# Side-chain edits at a nanobody interface with PurS

Target, phosphoribosylformylglycinamidine synthase subunit PurS: MSTIVVEVMPKAELLDPQGKAVAGALSRIGKGQFSGVRVGKRFELTVDGPIDDATRAAVREIADEILSNSVIEDVVGIHYPDEAGA

Starting binder, a nanobody (VHH): EVQLLESGGGEVQPGGSLRLSCAASGFTDGWYEDSWYRQAPGKQREWVSTILASGKIYYAESVKGRFTISRDNAKNTLYLQMSSLRAEDTAVYYCARTLLIIGSGGSLTMKAVWGQGTLVTVKP

In silico complex, binder last:
Amino acid sequence: MSTIVVEVMPKAELLDPQGKAVAGALSRIGKGQFSGVRVGKRFELTVDGPIDDATRAAVREIADEILSNSVIEDVVGIHYPDEAGA
Amino acid sequence: EVQLLESGGGEVQPGGSLRLSCAASGFTDGWYEDSWYRQAPGKQREWVSTILASGKIYYAESVKGRFTISRDNAKNTLYLQMSSLRAEDTAVYYCARTLLIIGSGGSLTMKAVWGQGTLVTVKP
């Protein structure tokens, strides 16, 4: 069993309501030195078996088509932490 | 009960052609990818080709230009058209379907289902 990590963020040019809400909360408690907050998603996929080129192609498609909405989000990372040299 | 069953293997002369089929049954709707792999005697299993859910197609460099993967969704059947066959193409060919399984707690699992294989022999 191997783990694959996919990270998804809202596009930088678009409104991030959750990030704005967090930044507002920080300002209200006197921690307003932070000029902005961005909130994203981290997905952990489990693979039963070794990771090969077919797996890597599948993960890219899953990230683009299932884990993100490409209109409003970017896939900013795909990581294979169980591989040597990761 | 999910099953993949390969057919179409046999003996062929160098330069010849064969078409492999992989019939899929028992699968529910969902996201999946289909692949061909092969294993020659004494060697590790080798990836041959993949067709993604989107229809995007990838080939191993060793077969590019000679093999064509296709899928008939109405028949739930995966194909591998092999041409310009060489002795090095002799192997047991396997189809595989990789499923994306989403668990009740939001877990994501990629799991492959394998066929039993069909033998292709290219005579020297």

The site on PurS comprises a strand (Phe43 to Asp48), a loop bearing Pro50 and Asp52, and a helical stretch (Ala54 to Leu67) in which Glu61 lies among nonpolar side chains. The binder's CDR3 pairs with the strand and reaches the helix, CDR1 and CDR2 rest on the helix, and the framework meets the loop.

All structures here are computed, and every statement about binding rests on a prediction for the interface rather than on a measurement. Numbering is sequential along each chain and follows no antibody scheme. Edited residues always belong to the binder.

## 1. Leu108→Val

With Leu108→Val introduced in CDR3, predicted affinity falls sharply, and the starting design is kept. Leu108 lies against target Phe43 and Leu45 while its backbone pairs with target Thr46. The variant cannot be placed reliably, so insufficient reach by the shorter valine is only a possible cause.

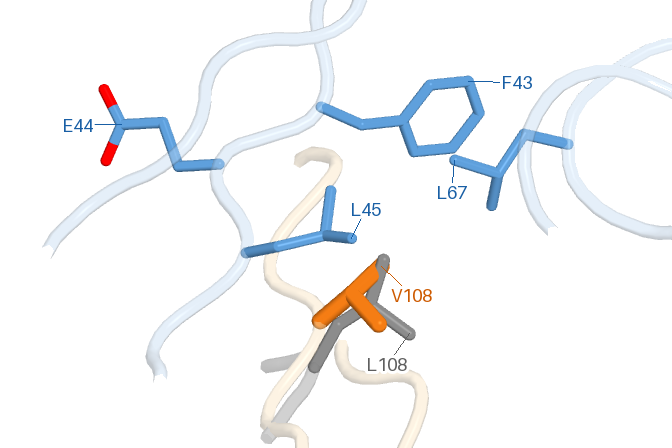
Leu108→Val, with the old side chain in gray, the new one in orange and target Phe43, Glu44, Leu45 and Leu67 in blue. Throughout, dashed lines are the polar contacts of just the one model drawn; the description keeps to bonds found in a majority of the models.

## 2. Glu33→Ile

The predicted change in binding for Glu33→Ile, in CDR1, is an increase, and the edit is carried forward. Both side chains touch target Ala58, but glutamate also puts a negative charge near target Glu61. Relief of that repulsion probably helps. Binder Thr109 and Lys111 also gain contacts with target Thr46 and Asp48, respectively, although CDR3 gives up some nonpolar packing.

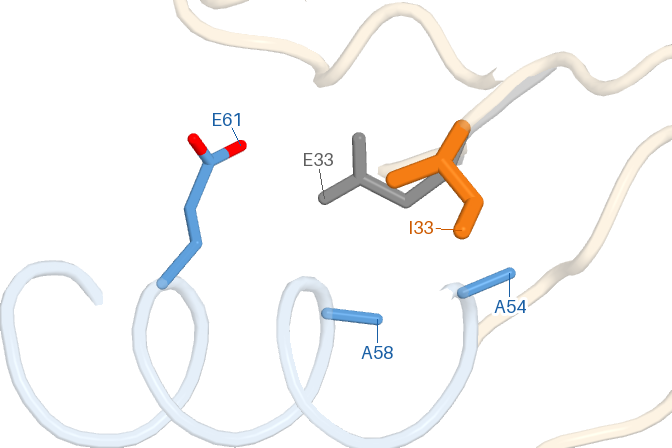
Glu33→Ile beside target Ala54, Ala58 and Glu61.

## 3. Trp31→Tyr

Computationally, the design carrying Trp31→Tyr in CDR1 binds far less well than the best design so far and is set aside. Tryptophan covers target Ala58, Ile62 and Ile66 and hydrogen-bonds to Glu61. A smaller ring may cover this patch poorly, but there is no dependable model of the variant complex.

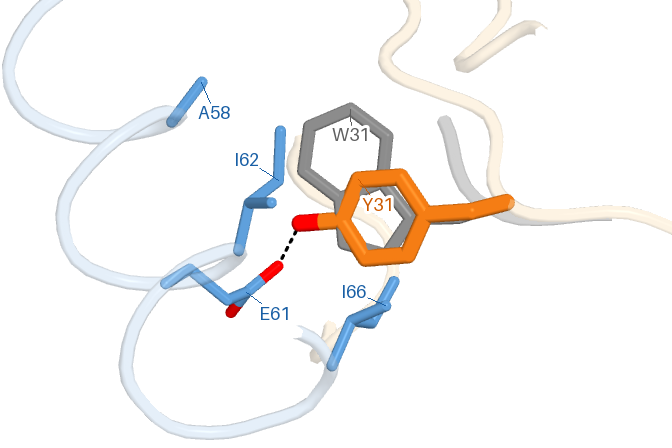
Trp31→Tyr with target Ala58, Glu61, Ile62 and Ile66.

## 4. Ala53→His

With Ala53→His in CDR2, modelled affinity holds about steady, so alanine stays. Either residue hydrogen-bonds to target Glu61 through its backbone, which may explain why the side chain matters little.

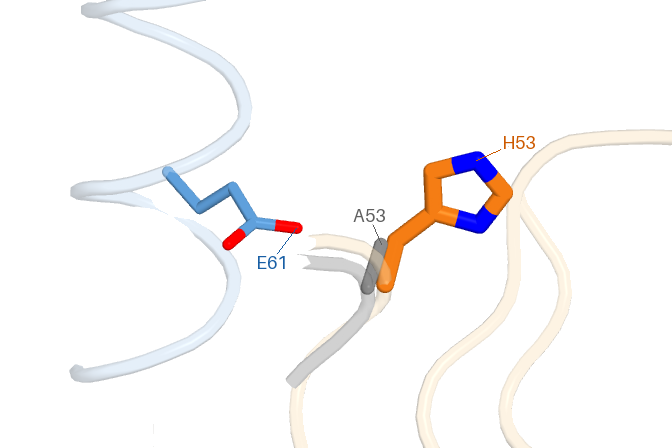
Ala53→His near target Glu61.

## 5. Ile33→Leu and Leu52→Asn

For Ile33→Leu with Leu52→Asn, the prediction is a large decrease in binding, and neither is kept. Position 33 still touches target Ala58. In CDR2, position 52 trades packing against target Ala57 and Glu61 for a hydrogen bond to Glu61, while binder Ala53 loses its own bond to that residue. Losing nonpolar cover on the helix is a plausible cause, although the two edits are not separated.

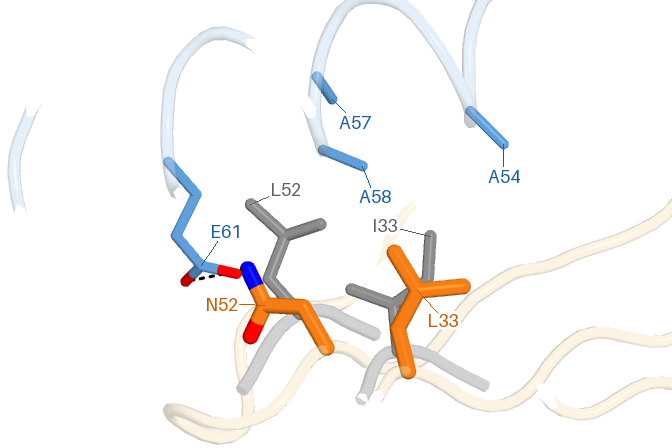
Ile33→Leu and Leu52→Asn with target Ala54, Ala57, Ala58 and Glu61.

## 6. Thr50→Arg

The design carrying Thr50→Arg in CDR2 is computed to bind much more weakly than the best design so far and is dropped. Threonine only grazes target Ala54. The variant has no trustworthy binding geometry; there may be too little room here for a long, charged side chain.

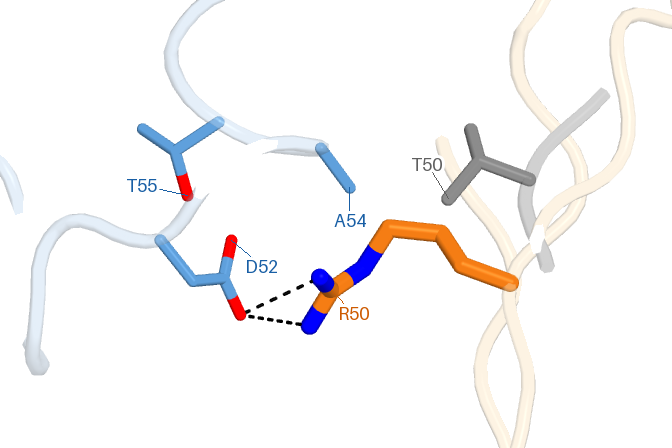
Thr50→Arg near target Asp52, Ala54 and Thr55.

## 7. Met110→Leu

With Met110→Leu in CDR3, predicted affinity rises, and the edit joins Ile33 in the best design so far. Leucine preserves the backbone bonds to target Thr46 and Asp48 and the packing against Val47 and Ile62. Contact with target Val59 disappears, as does the hydrogen bond from binder Trp31 to target Glu61, while binder Ile33 reaches target Ala54. These contacts do not clearly explain the gain, though the less flexible leucine may cost less to order.

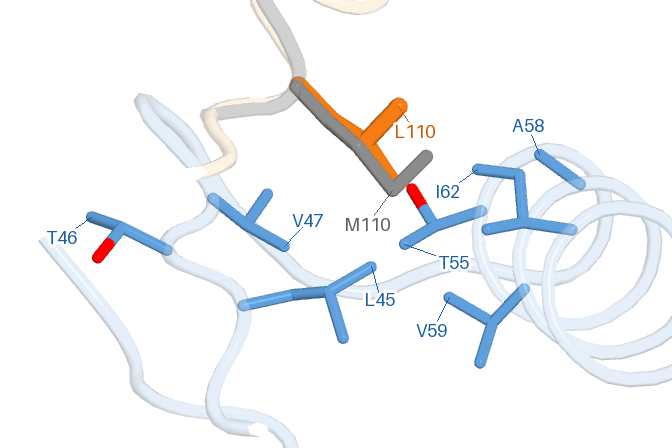
Met110→Leu among target Leu45, Thr46, Val47, Val59 and Ile62.

## 8. Leu108→Val alongside Ile33 and Leu110

The computed effect of Leu108→Val in this background is a large decrease in binding, so leucine remains. Valine retains both the contact with target Leu45 and the backbone bond to Thr46. The losses appear in CDR1, where binder Trp31 leaves target Ala58 and Glu61, and binder Ile33 leaves target Ala54. A shorter, β-branched residue may shift how the whole binder sits.

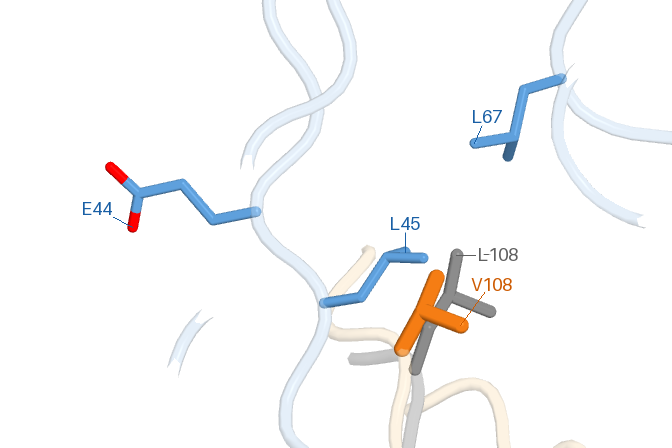
Leu108→Val with target Glu44, Leu45 and Leu67.

## 9. Leu52→Lys

In the model, the design carrying Leu52→Lys binds far less favorably than the best design so far and is discarded. Lysine keeps leucine's contact with target Glu61, without an evident salt bridge, but loses target Ala57. Among other rearrangements, binder Tyr37 loses its hydrogen bond to target Asp52. An opposite charge near Glu61 appears to be no substitute for leucine's packing.

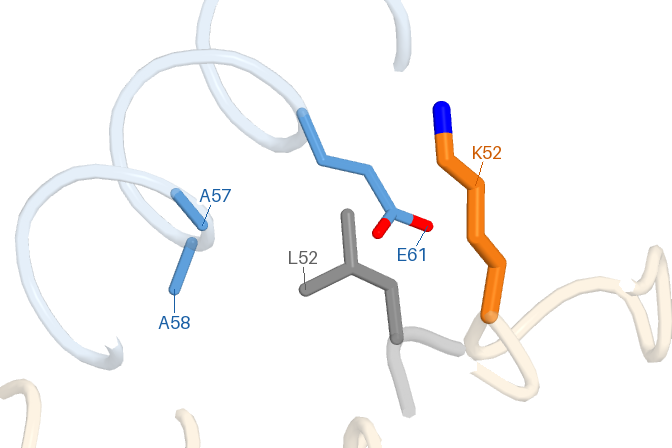
Leu52→Lys beside target Ala57, Ala58 and Glu61.

## 10. Leu52→Phe

With Leu52→Phe introduced, expected affinity drops steeply, and leucine is retained. The ring adds target Ala58 to the existing contacts with Ala57 and Glu61. However, binder Ile33 loses target Ala54 and Ala58, and binder Ala53 loses its backbone bond to target Glu61. The ring seems to crowd its neighbors, suggesting that size matters here as well as hydrophobicity.

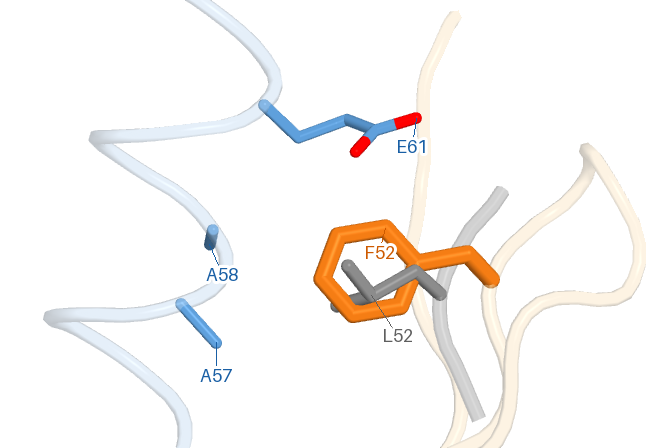
Leu52→Phe beside target Ala57, Ala58 and Glu61.

## 11. Leu100→Tyr and Thr109→Ala

The predicted change for the CDR3 pair Leu100→Tyr and Thr109→Ala is a large loss of binding, and neither is adopted. Beforehand, Leu100 touches target Ile62 and Thr109 touches target Thr46. The variant's placement is uncertain, and the effect of added bulk at one position cannot be told from that of trimming the other.

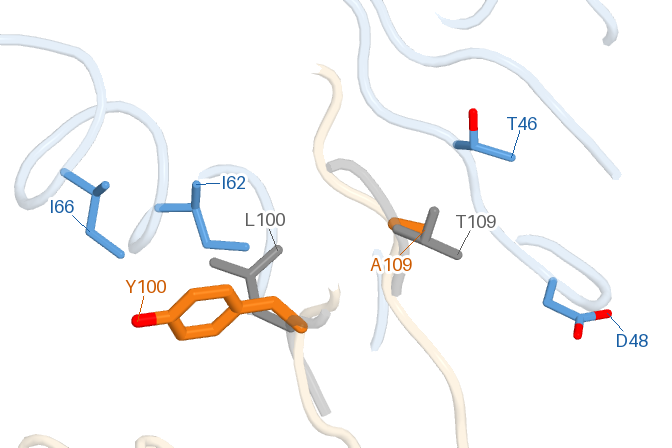
Leu100→Tyr and Thr109→Ala laid onto the earlier design's pose, with target Thr46, Asp48, Ile62 and Ile66.

## 12. Trp31→Tyr and Thr98→Phe

Computationally, the design carrying Trp31→Tyr and Thr98→Phe binds much worse than the best design so far, which stands. Tyrosine keeps the packing against target Glu61, Ile62 and Ile66 and hydrogen-bonds to Glu61, but misses Ala58. In CDR3, Thr98 has no stable target contact, and phenylalanine merely brushes target Thr55. Design 3 makes tyrosine a likely contributor, without ruling out a cost from phenylalanine.

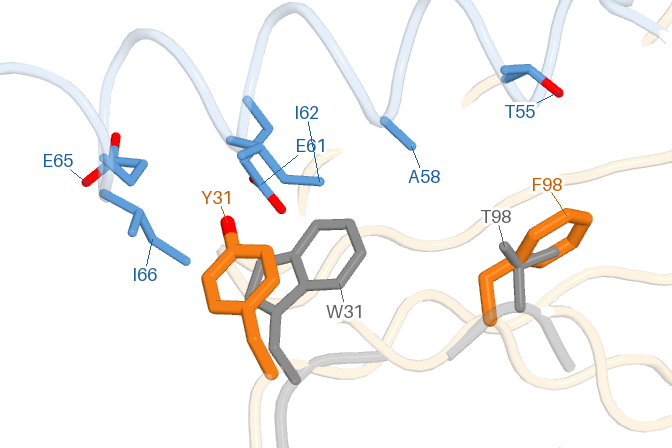
Trp31→Tyr and Thr98→Phe with target Thr55, Ala58, Glu61, Ile62 and Ile66.

## 13. Ile33→Leu and Thr109→Leu

With Ile33→Leu and Thr109→Leu together, predicted affinity is essentially unchanged, and the pair is not carried forward. Position 33 keeps target Ala58 but loses Ala54, while position 109 keeps target Thr46 and adds Met1. Unless the effects cancel, both edits are tolerated, which points toward Asn52 as the liability in design 5.

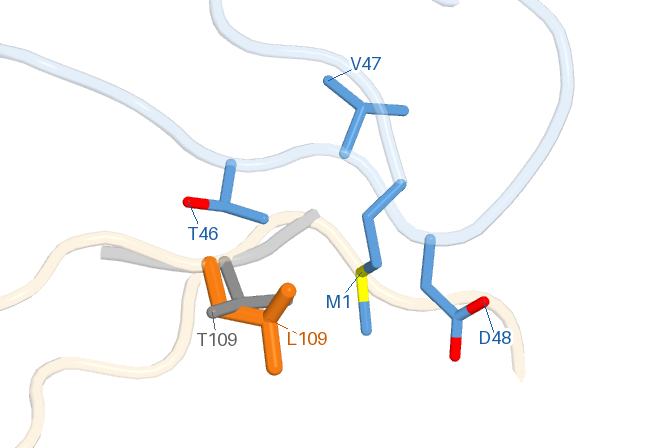
Thr109→Leu with target Met1, Thr46, Val47 and Asp48.

## 14. Ser35→Lys

For Ser35→Lys in CDR1, the computed result is a large decrease in binding, so serine stays. Serine makes only marginal contact with target Ala54, and the variant yields no reliable complex. As with Arg50 in design 6, a long cationic side chain may not fit beside the start of the helix.

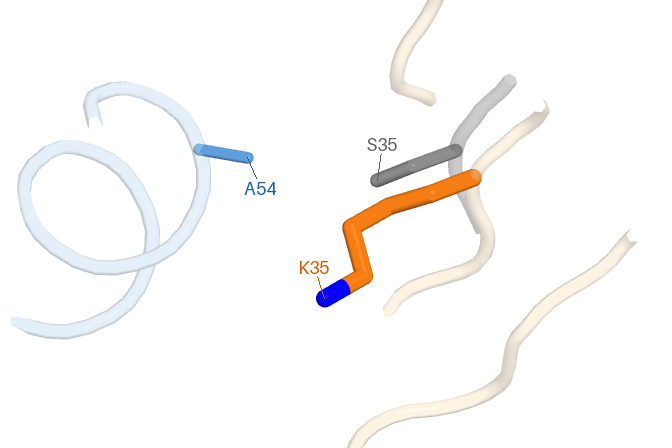
Ser35→Lys near target Ala54.

## 15. Ile33→Trp and Ala53→His

The design carrying Ile33→Trp and Ala53→His is predicted to bind better than the best design so far and replaces it. Position 33 exchanges target Ala54 for Thr55 while keeping Ala58, and His53 preserves the backbone bond to target Glu61. Binder Tyr37, Trp47 and Leu52 gain target Pro50, Ala54 and Ala58, respectively, while binder Trp47, Leu100 and Thr109 lose target Asp53, Ile62 and Thr46. Histidine alone is neutral in design 4, so the broad indole is the likelier contributor, although it is never tested alone.

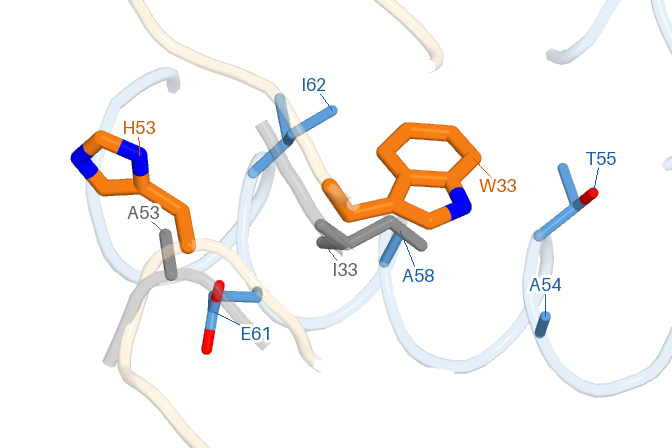
Ile33→Trp and Ala53→His with target Ala54, Thr55, Ala58, Glu61 and Ile62.

## 16. Leu110→Thr

With Leu110→Thr introduced, modelled affinity falls sharply, and leucine is kept. Threonine retains the backbone bond to target Thr46 but loses the bond to Asp48 and the packing against Leu45 and Val47. Binder Ala112 also loses its backbone bond to target Asp48. A larger nonpolar side chain thus appears to hold the strand pairing in place.

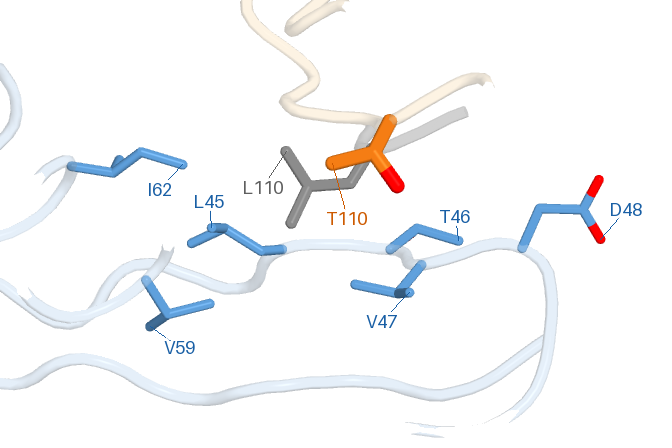
Leu110→Thr with target Leu45, Thr46, Val47 and Asp48.

## The best design and what PurS favors

Design 15 ranks highest, with predicted binding far better than that of the start. It differs from the start by Glu33→Trp, Ala53→His and Met110→Leu.

Final sequence: EVQLLESGGGEVQPGGSLRLSCAASGFTDGWYWDSWYRQAPGKQREWVSTILHSGKIYYAESVKGRFTISRDNAKNTLYLQMSSLRAEDTAVYYCARTLLIIGSGGSLTLKAVWGQGTLVTVKP

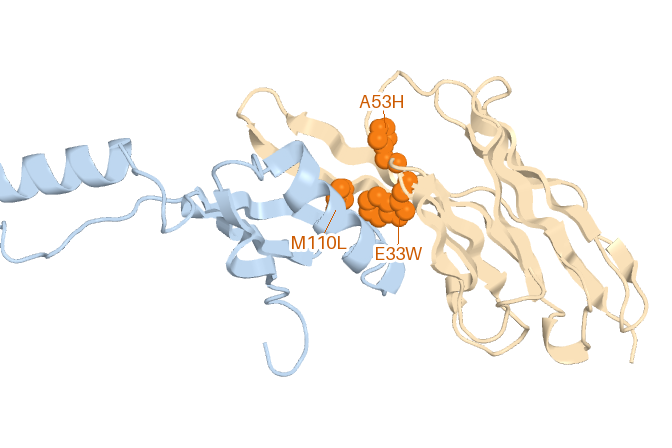
The whole final complex, with the target in pale blue, the binder in pale orange and the side chains that differ from the start as orange spheres.

Along the target strand, the predictions favor backbone pairing from binder positions 108, 110 and 112 to target Thr46 and Asp48. Leucines at 108 and 110 support it by covering target Phe43, Leu45 and Val47.

On the helix, they favor binder Trp31 over target Ile62 and Ile66, a nonpolar residue at binder position 33 (tryptophan in the best design) over target Ala58, and binder Leu52 over target Ala57. Target Glu61 takes hydrogen bonds from binder Ser54 and the backbone of position 53, where alanine and histidine both serve. In the framework, Tyr37 bonds to target Asp52, Trp47 meets target Ala54, and Trp114 rests on target Pro50.

In the binder, the predictions disfavor a negative charge at 33, smaller side chains at 31, 108 and 110, polar, charged or bulkier replacements at 52, and long cationic residues at 35 and 50.